# Fitting a nanobody to an Actinomycetota glucokinase

This site on a glucokinase from Actinomycetota poses a mixed chemical problem. Nonpolar side chains sit among arginines, histidines and glutamates across several helices and loops, so a binder has to cover greasy surface without stranding polar groups away from water. Every structure and binding effect described here is computed rather than measured.

Target sequence: MPEADRPSDDRLVVLVNGLPGAGKSTLSRPLAHLLGLPLFSKDLIKETWADILGATPPDGRSQREWNALFGAAASQTMWNLLGTSPCGGIVDSPLPAGMRHHVEAGLANAEVARPLEIWCDVPPELARRRREERWPSQHPIHGRLPRTPTRRHVQEPDPAGAQSGPLGLGPVLRVDTSGPVDVQAVASWCRGQ

Starting nanobody: EVQLVESGGGLVQPGGSLTLSCAASGFAIIPYPMAWYRQAPGKKRELVAGITVLGGTTYMDSVKGRFTISRDNAKNSVYLQMNSLRAEDTAVYYCAADDVGDDGDIRYWGQGTLVTVSS

This is the structural model for those sequences.
């Protein structure tokens, strides 16, 4: 029985990465349009599922567990869909450096060897302020979880700025997203890689 | 409250084996990718092995073929089987759970269990 060859690794796959509030979706949406590629947005997947299943847990389970289930399911859905795309796609998800091995596993699952990466570069405090300003209008599934430190440890987000940055799993473009972005220039960069 | 408790560390001779266990309480591990890290004196904490929500595994190069990570969601536990131990495997081993649900910026740690490989 002949099997069709797997899609070659010449598909255009772009990881749009950055801190929460860095403007990833503001960049990724027009970028996907300009490149003619599907957009795989973790937040859109989570919101869609929450609209059907409810943003509040239906039984006595905690809000944290409920949100973690949606995050895990959305993330895996994103990688699975990317893997079936013959043309590649834009991945819009937080991809922090401390979780690099999860991203490597997702890319392997999608059979992607050389992703491009756009790092949405903003000062961390600006990203934090932007995230907080959106809080009242966010989809309910993105509700702030109670901070419940373990009796032992809670890992803080990457300490002291040296850890905040792109994954570097392929070519990287840093884009200043603290102000207006020339998305056409970003698209041209992606095509030239 | 969320808690991860490692056990199974100890003193072992080179070539020997140990099984580390990590029991979670206060939450179910099902939605969390899990991992084992280790930290030797004077060195940075490093990823040893990871296991995804669906059971896919990764290993650092120096432990491939010798270590096996597994998860048992029904027992709310994660394991690290360590075979063919070497002196350079001496470290404090930590269990970790990654909350990738919202921003993916939270990792929960256990207190660690010491593994010493010495003749």
């Amino acid at each position: 029985m002949p099997e069709a060859d797997r899609p070659s690794d010449d598909r255009l796959v772009v990881l749009v990465n950055g801190l929460p509030g860095a403007g990833k979706s503001t960049l990724s949406r027009p970028l996907a349009h300009l490149l003619g590629l599907p957009l795989f947005s973790k937040d859109l997947i989570k919101e869609t599922w929450a609209d059907i299943l409810g943003a509040t847990p239906p039984d006595g389970r905690s809000q944290r567990e409920w949100n973690a289930l949606f995050g895990a399911a959305a993330s895996q859905t994103m990688w699975n869909l990317l893997g079936t795309s013959p043309c590649g796609g834009i991945v819009d998800s937080p991809l922090p450096a401390g979780m690099r091995h999860h991203v490597e596993a997702g890319l392997a699952n999608a059979e992607v060897a050389r992703p491009l990466e756009i790092w949405c570069d903003v000062p961390p405090e600006l990203a934090r302020r932007r995230r907080e300003e959106r809080w009242p209008s966010q989809h309910p599934i993105h509700g702030r979880l109670p901070r419940t430190p373990t009796r032992r440890h809670v890992q803080e987000p990457d300490p002291a700025g040296a850890q905040s940055g792109p994954l570097g799993l392929g070519p990287v473009l840093r884009v200043d997203t603290s102000g207006p972005v020339d998305v056409q220039a970003v698209a041209s960069w992606c095509r030239g890689q | 409250e969320v808690q991860l408790v490692e056990s199974g560390g100890g003193l072992v001779q080179p070539g020997g084996s140990l099984t580390l266990s990590c029991a979670a309480s206060g939450f179910a591990i099902i939605p969390y990718p899990m991992a084992w890290y280790r930290q030797a004196p004077g060195k940075k904490r490093e990823l040893v092995a990871g296991i995804t929500v669906l059971g896919g595994t990764t290993y650092m190069d120096s432990v491939k073929g010798r270590f096996t990570i597994s998860r048992d969601n029904a027992k709310n536990s994660v394991y690290l089987q360590m075979n063919s131990l070497r002196a350079e495997d001496t470290a404090v081993y930590y269990c970790a759970a990654d909350d990738v649900g919202d921003d993916g910026d939270i990792r929960y740690w256990g207190q660690g269990t010491l593994v010493t490989v010495s003749s």

Numbering runs sequentially along each chain and follows no antibody scheme. Mutations are always in the binder, and each variant is built from, and compared with, the best design so far.

## Round 1: A28T/G104E

A28T/G104E is predicted to be beneficial. In CDR1, Ala28 only grazes target Glu65, whereas Thr28 makes a backbone hydrogen bond to it. In CDR3, Gly104 brushes target Pro96 and Met99, while Glu104 forms a salt bridge with target Arg147. Binder Asp105 also settles against that proline and methionine, although binder Val100 loses its backbone hydrogen bond to target Lys42. Either mutation could account for the gain, and both are carried forward.

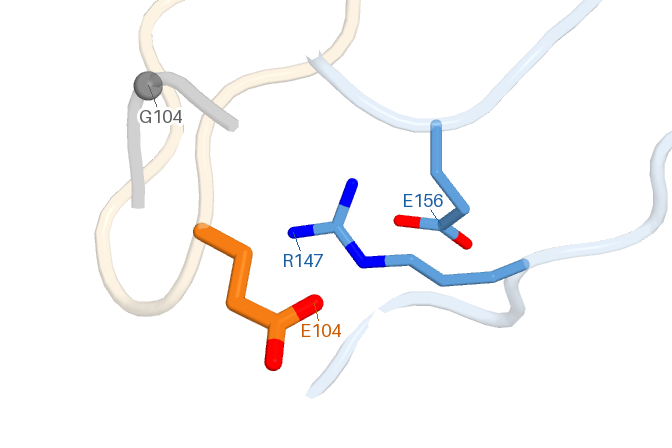
G104E near target Arg147 and Glu156, with the old binder laid onto the new pose, the old side chain gray, the new one orange and target residues blue. Here and below, any dashes link polar atoms that lie close in one sampled model; the text goes by what most predictions agree on, which may be fewer bonds.

## Round 2: D102H/D103Y/E104Q

With D102H/D103Y/E104Q, predicted binding is much weaker. The original CDR3 carboxylates pair with target Lys46, Arg131 and Arg147, respectively, and the variant cannot be placed reliably. Losing so much complementary charge is a plausible cause, though the individual effects are unresolved.

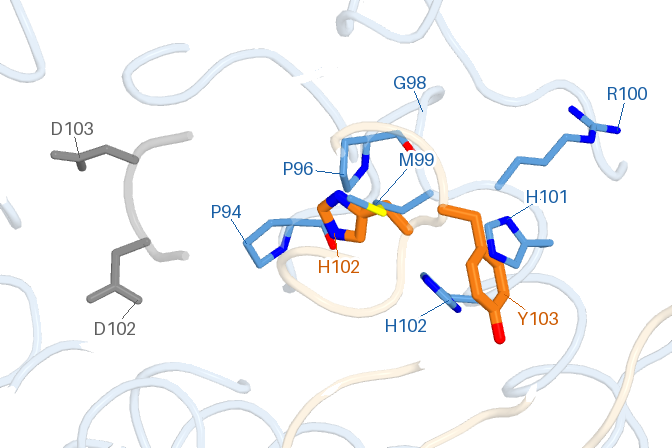
D102H and D103Y laid onto the earlier design's pose, with target Pro94, Pro96, Met99 and His102.

## Round 3: P31G/Y32L

P31G/Y32L is computed to be highly unfavorable. In CDR1, Pro31 rests against target Ala68 and Leu69, and Tyr32 also covers Ala68. No dependable pose emerges after the change. Glycine may loosen the loop, and leucine may fit this helix less well than a flat ring.

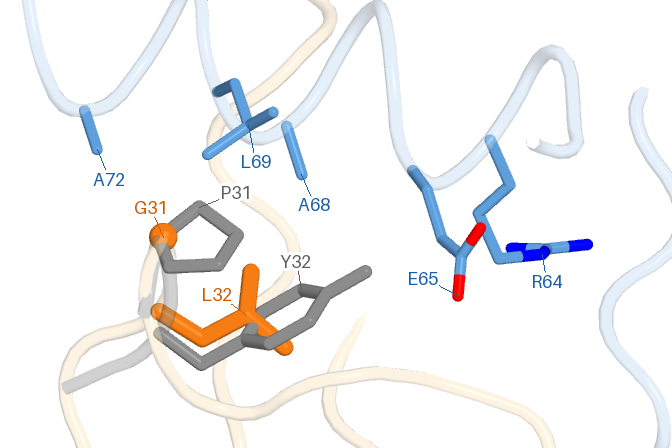
P31G and Y32L beside target Glu65, Ala68, Leu69 and Ala72.

## Round 4: T57A/E104G/D105L

The combination T57A/E104G/D105L is predicted to be advantageous. Position 57 in CDR2 has no lasting target contact before or after, and restoring Gly104 gives up the salt bridge to target Arg147. Where Asp105 lies against target Pro96 and Met99, Leu105 lies against Gly98 and Met99.

A carboxylate is costly to strip of water beside a nonpolar patch, so leucine probably suits this spot better, but the mutation is not tested alone. This variant becomes the best design so far.

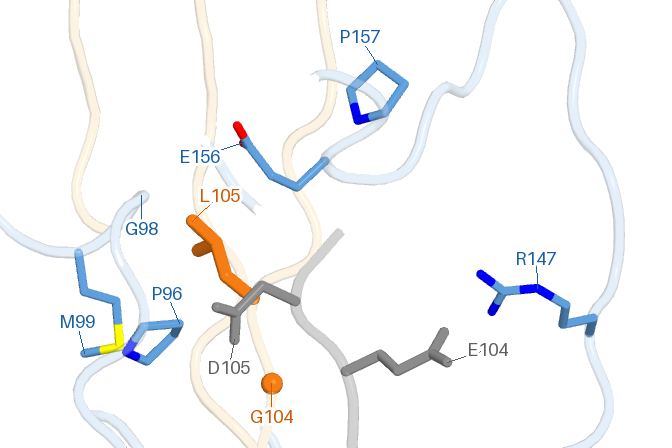
D105L and E104G with target Pro96, Gly98, Met99 and Arg147.

## Round 5: G101S

G101S is predicted to be neutral. Gly101 in CDR3 makes a backbone hydrogen bond to target Lys46, while Ser101 has no consistent partner. That bond may contribute little overall, but serine offers no clear gain, so glycine stays.

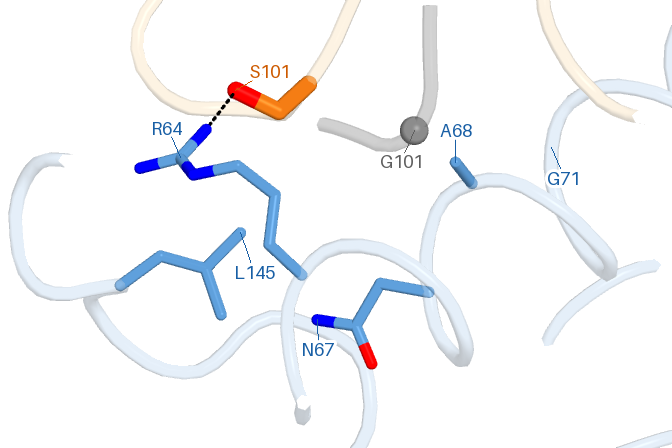
G101S with target Arg64, Asn67, Ala68 and Leu145.

## Round 6: Y32L/D98Q/D103Y

Y32L/D98Q/D103Y is predicted to be severely damaging. Beforehand, Tyr32 covers target Ala68, Asp98 in CDR3 hydrogen-bonds to target His102, and Asp103 touches target Pro20 while pairing with Arg131. The variant's placement is too uncertain to show which change matters most.

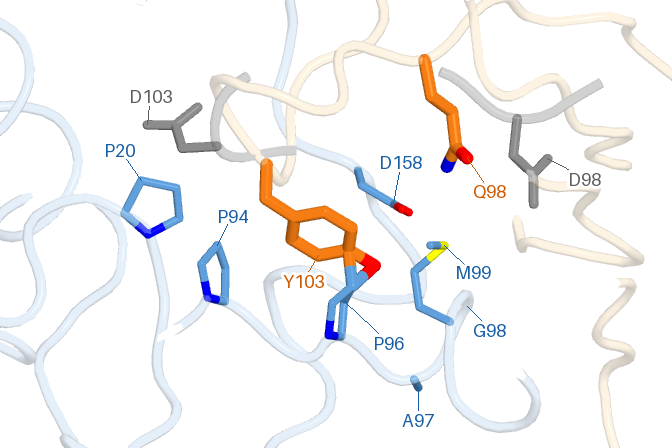
D103Y and D98Q with target Pro20, Pro96, Gly98 and Met99.

## Round 7: P33L/L54S/D103Q

Predicted binding is weaker for P33L/L54S/D103Q. Leu33 in CDR1 keeps proline's contact with target His102, and Ser54 in CDR2 keeps leucine's contact with target Gln76, adding a hydrogen bond. Gln103, however, lies against target Trp135 and has no salt bridge to Arg131, while binder Val53 leaves target Ala72. These losses may outweigh the new hydrogen bond.

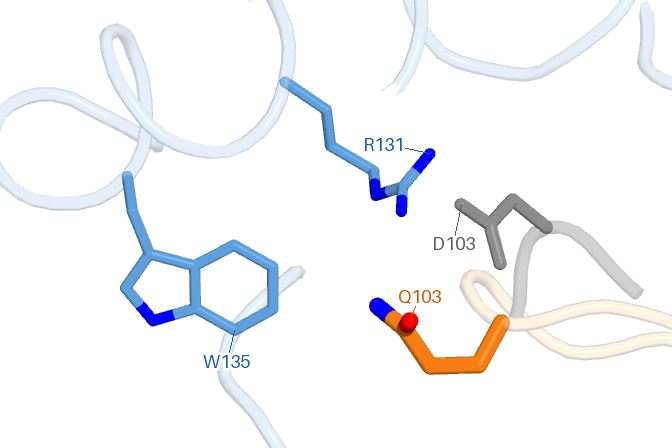
D103Q with target Arg131 and Trp135, the old binder laid onto the new pose.

## Round 8: P31F/R107T/Y108N

P31F/R107T/Y108N is predicted to be strongly deleterious. It replaces the proline on target Ala68 and Leu69, a CDR3 arginine that hydrogen-bonds to the backbone of target Gly98, and a tyrosine that skims target Arg64 and His153. Threonine probably lacks arginine's reach, but there is no trustworthy pose in which to check.

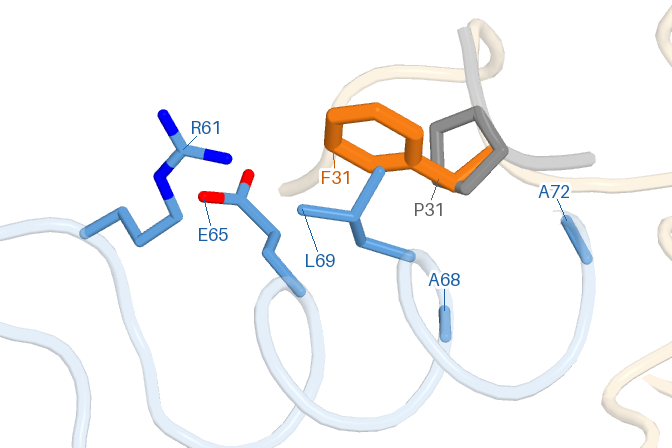
P31F among target Arg61, Glu65, Ala68 and Leu69.

## Round 9: P31G/D98Q/D99G

For P31G/D98Q/D99G, predicted binding is far weaker. Pro31 and Asp98 normally meet target Ala68/Leu69 and His102, respectively, while Asp99 lightly touches target Arg64 and Ala68. The variant has no well-defined placement. Adding glycine to both CDR1 and CDR3 could make those loops costlier to order.

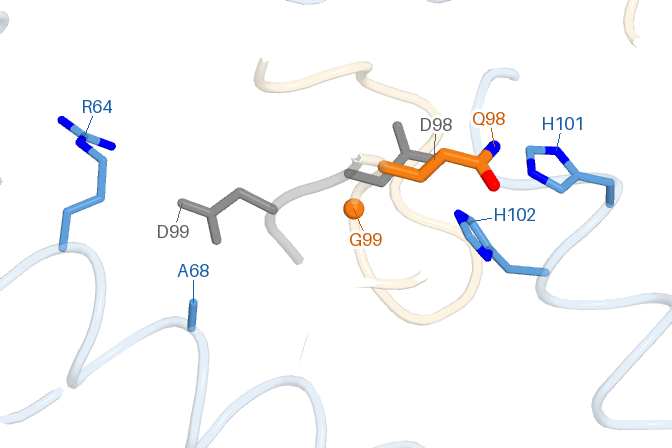
D98Q and D99G laid onto the earlier design's pose, with target Arg64, Ala68, His101 and His102.

## Round 10: P31Y/V100W

P31Y/V100W is computed to be unfavorable. Tyr31 retains proline's contacts with target Ala68 and Leu69, reaches Glu65 and hydrogen-bonds to Arg61. Trp100 spreads from target Met99 onto Pro94, Leu95 and Pro96, but lacks the backbone hydrogen bond to target Lys42 that Val100 makes in the best design so far. The broader contact does not explain the decline; strain from accommodating larger rings is one possibility.

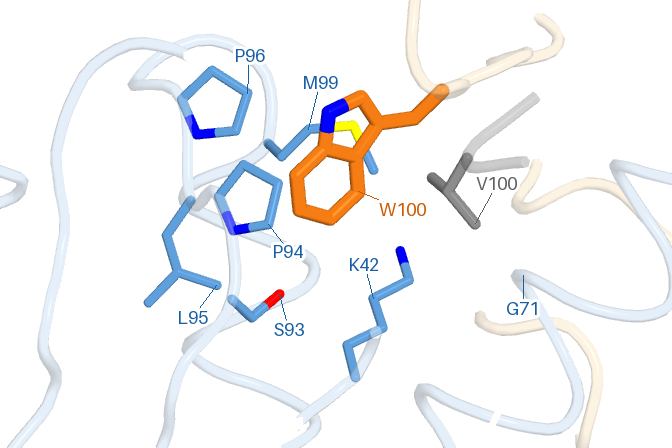
V100W with target Lys42, Pro94, Leu95, Pro96 and Met99.

## Round 11: D98L/R107H/Y108E

D98L/R107H/Y108E is predicted to be very harmful, and leaves the binding geometry unresolved. Leucine's side chain cannot reproduce the hydrogen bond from Asp98 to target His102, and histidine may fall short of target Gly98, which Arg107 reaches. Tyr108 has only glancing contacts to lose, though a new charge there could also matter.

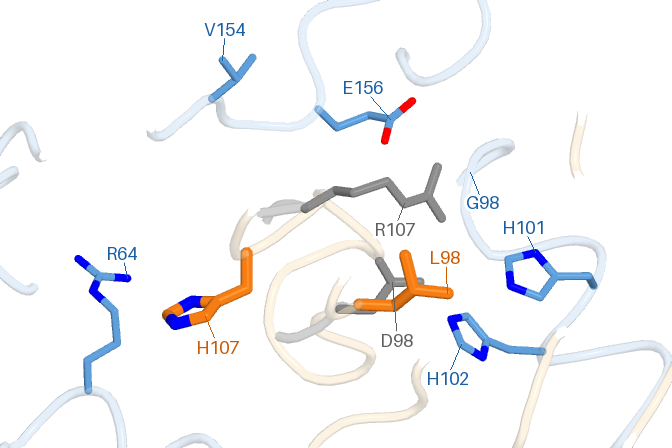
R107H and D98L laid onto the earlier design's pose, with target Gly98, His101, His102 and Glu156.

## Round 12: I106N/R107G/Y108N

Predicted binding is much weaker after I106N/R107G/Y108N. In CDR3, Ile106 just brushes target Arg64 and Gln155, and Tyr108 is similarly peripheral, so the bond from Arg107 to target Gly98 is the clearest interaction at stake. With no credible pose for the variant, a change in loop shape is also possible.

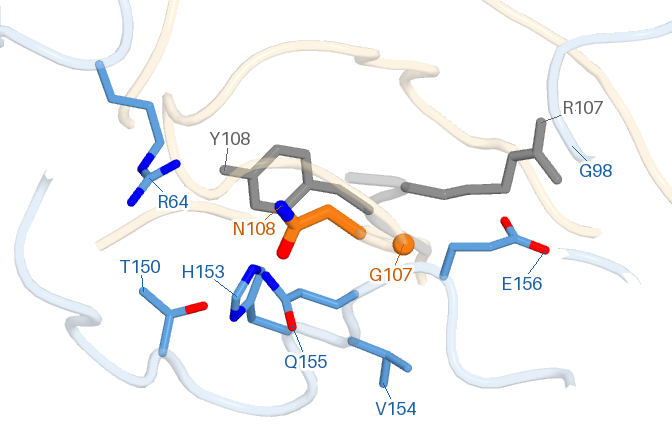
R107G and Y108N laid onto the earlier design's pose, with target Arg64, Gly98, His153 and Gln155.

## Round 13: P31L/D103N/L105I

P31L/D103N/L105I is computed to be strongly unfavorable. Leu31 removes proline's rigidity beside target Ala68, Asn103 removes the charge facing target Arg131, and Ile105 shifts a side-chain branch beside target Gly98 and Met99. Any of these could contribute, and the complex is too uncertain to distinguish them.

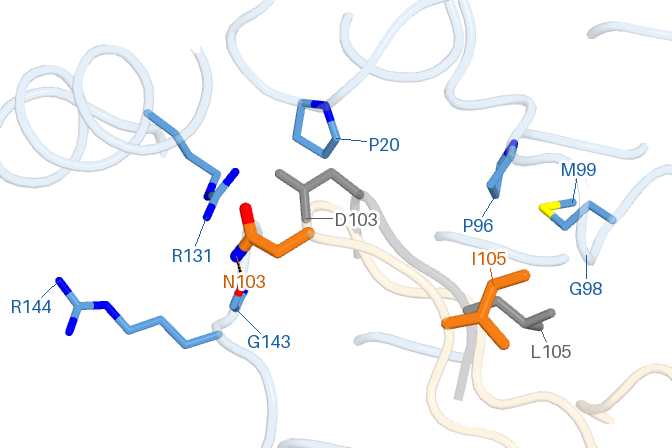
L105I and D103N with target Pro20, Gly98, Met99 and Arg131.

## Round 14: R107E

On its own, R107E is predicted to be severely damaging. Arginine can donate a hydrogen bond to the backbone carbonyl of target Gly98, whereas a glutamate side chain cannot, and no reliable pose remains. This isolates position 107 as important, although the lost bond and the reversed charge are both possible reasons.

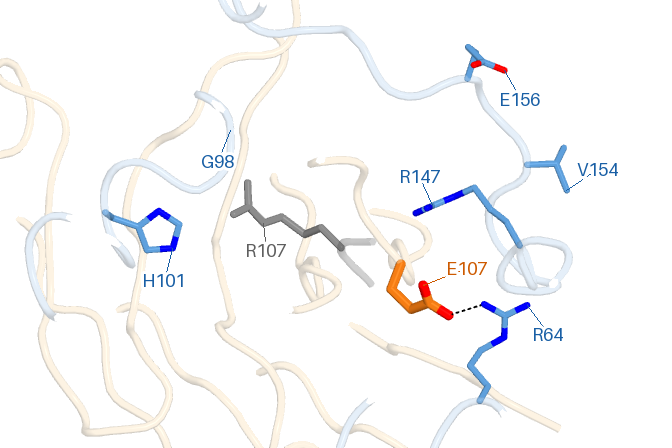
R107E with target Gly98, His101, Val154 and Glu156.

## Round 15: P31G/D98Y/I106L

The P31G/D98Y/I106L set is predicted to be highly deleterious, with no convincing arrangement of the complex. Glycine removes the ring resting on target Ala68 and Leu69, and tyrosine may crowd the spot where Asp98 meets target His102. The change at lightly engaged Ile106 looks milder, but cannot be ruled out.

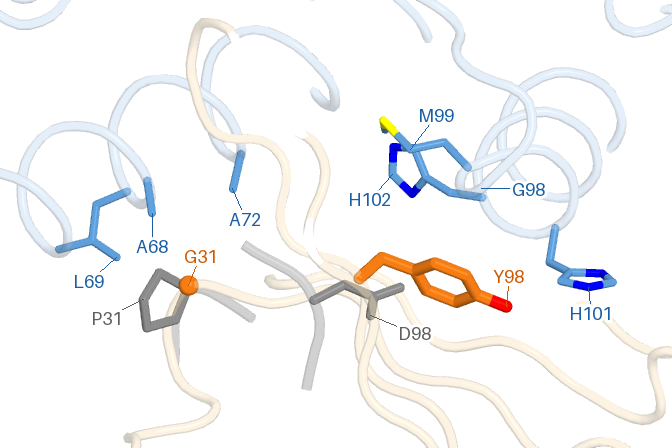
D98Y and P31G with target Ala68, Leu69, Met99 and His102.

## Round 16: Y32M/D103L/Y108H

Y32M/D103L/Y108H is predicted to be harmful. Met32 loses tyrosine's hold on target Ala68, and His108 finds no regular partner. Leu103 touches target Arg131 and Leu145 but cannot form aspartate's salt bridge. The binder shifts, bringing its Phe27 onto target Arg64 and Glu65 and its Ile30 onto target Leu69, apparently without making up the loss.

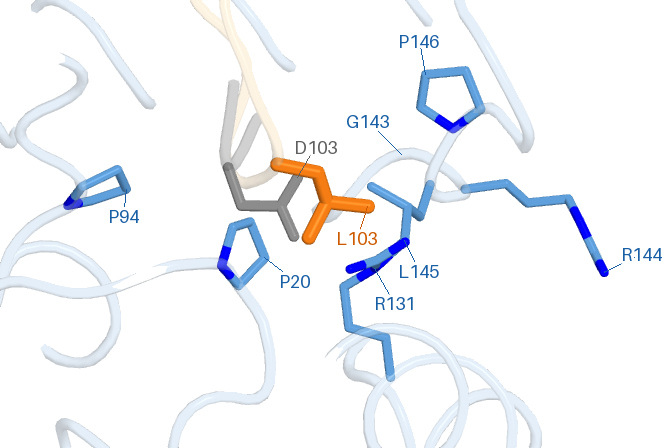
D103L with target Pro20, Arg131, Arg144 and Leu145.

## Round 17: L54V

Predicted binding is stronger with L54V. Valine sits against target Gln76 as leucine does, so the local contact alone does not explain the gain. Over in CDR3, Val100 and Leu105 both pick up target Pro96, suggesting that the shorter CDR2 side chain lets the binder seat better. The mutation is kept.

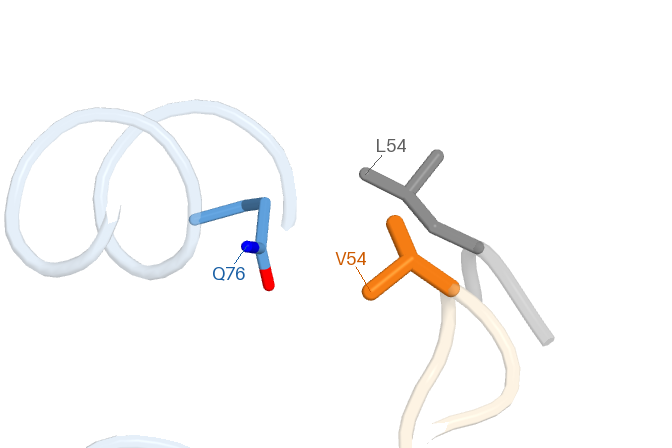
L54V beside target Gln76.

## Round 18: D98H

D98H is predicted to be deleterious. His98 still touches target Met99 but lacks aspartate's hydrogen bond to target His102. Binder Pro33 gains contact with that methionine, while binder Arg107 loses its bond to target Gly98. Asp98 may therefore help organize CDR3 as well as engage the target, and it stays.

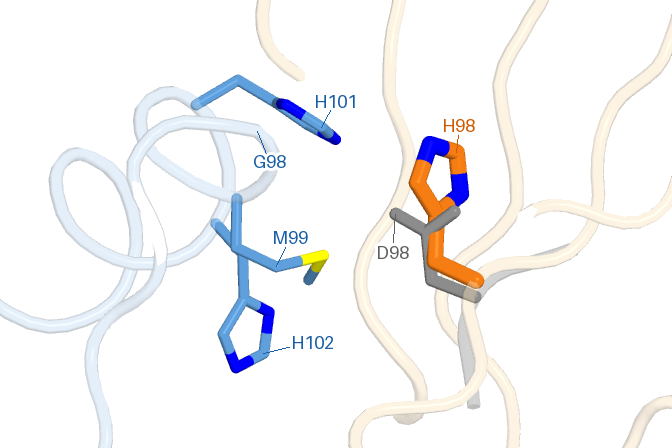
D98H with target Gly98, Met99, His101 and His102.

## What this target wants from a binder

The best design overall comes from round 17 and carries A28T/L54V/T57A/D105L. Its predicted binding is far stronger than that of the starting nanobody, and its interface is modelled with confidence.

Final sequence: EVQLVESGGGLVQPGGSLTLSCAASGFTIIPYPMAWYRQAPGKKRELVAGITVVGGATYMDSVKGRFTISRDNAKNSVYLQMNSLRAEDTAVYYCAADDVGDDGLIRYWGQGTLVTVSS

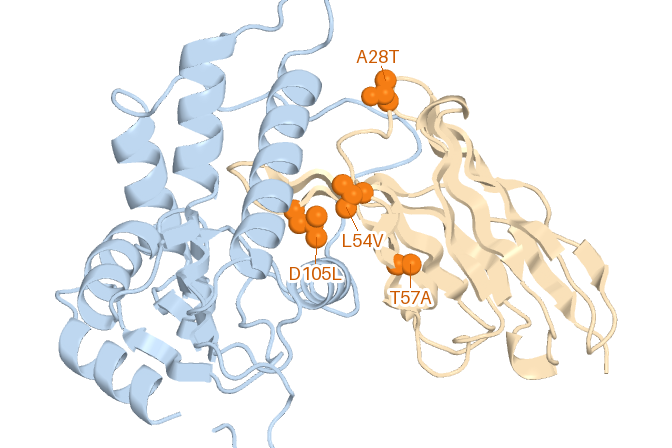
The final complex, with the target pale blue, the binder pale orange and the side chains that differ from the start as orange spheres.

The predictions favor specific polar anchors in CDR3. Single mutations support Arg107, bonded to the backbone of target Gly98, and Asp98, bonded to target His102. Asp103 opposite target Arg131 also looks valuable: every variant replacing it fares worse, though all carry other mutations.

Around these anchors, the favored side chains are nonpolar and modest in size, with Val100 and Leu105 over target Pro96 and Met99, Val53 on target Ala72, and Val54 on target Gln76. In CDR1, the preferred design keeps rigid Pro31 and aromatic Tyr32 against the helix bearing target Ala68, with Thr28 hydrogen-bonded to target Glu65. Of these choices, only Val54 is tested alone.

The predictions argue against reversing the charge at binder position 107, stripping CDR3 of its acids together, or combining bulky aromatics at positions 31 and 100. Added contacts are an unreliable guide here, since a variant can touch more of the target and fare worse, or give up a salt bridge and fare better.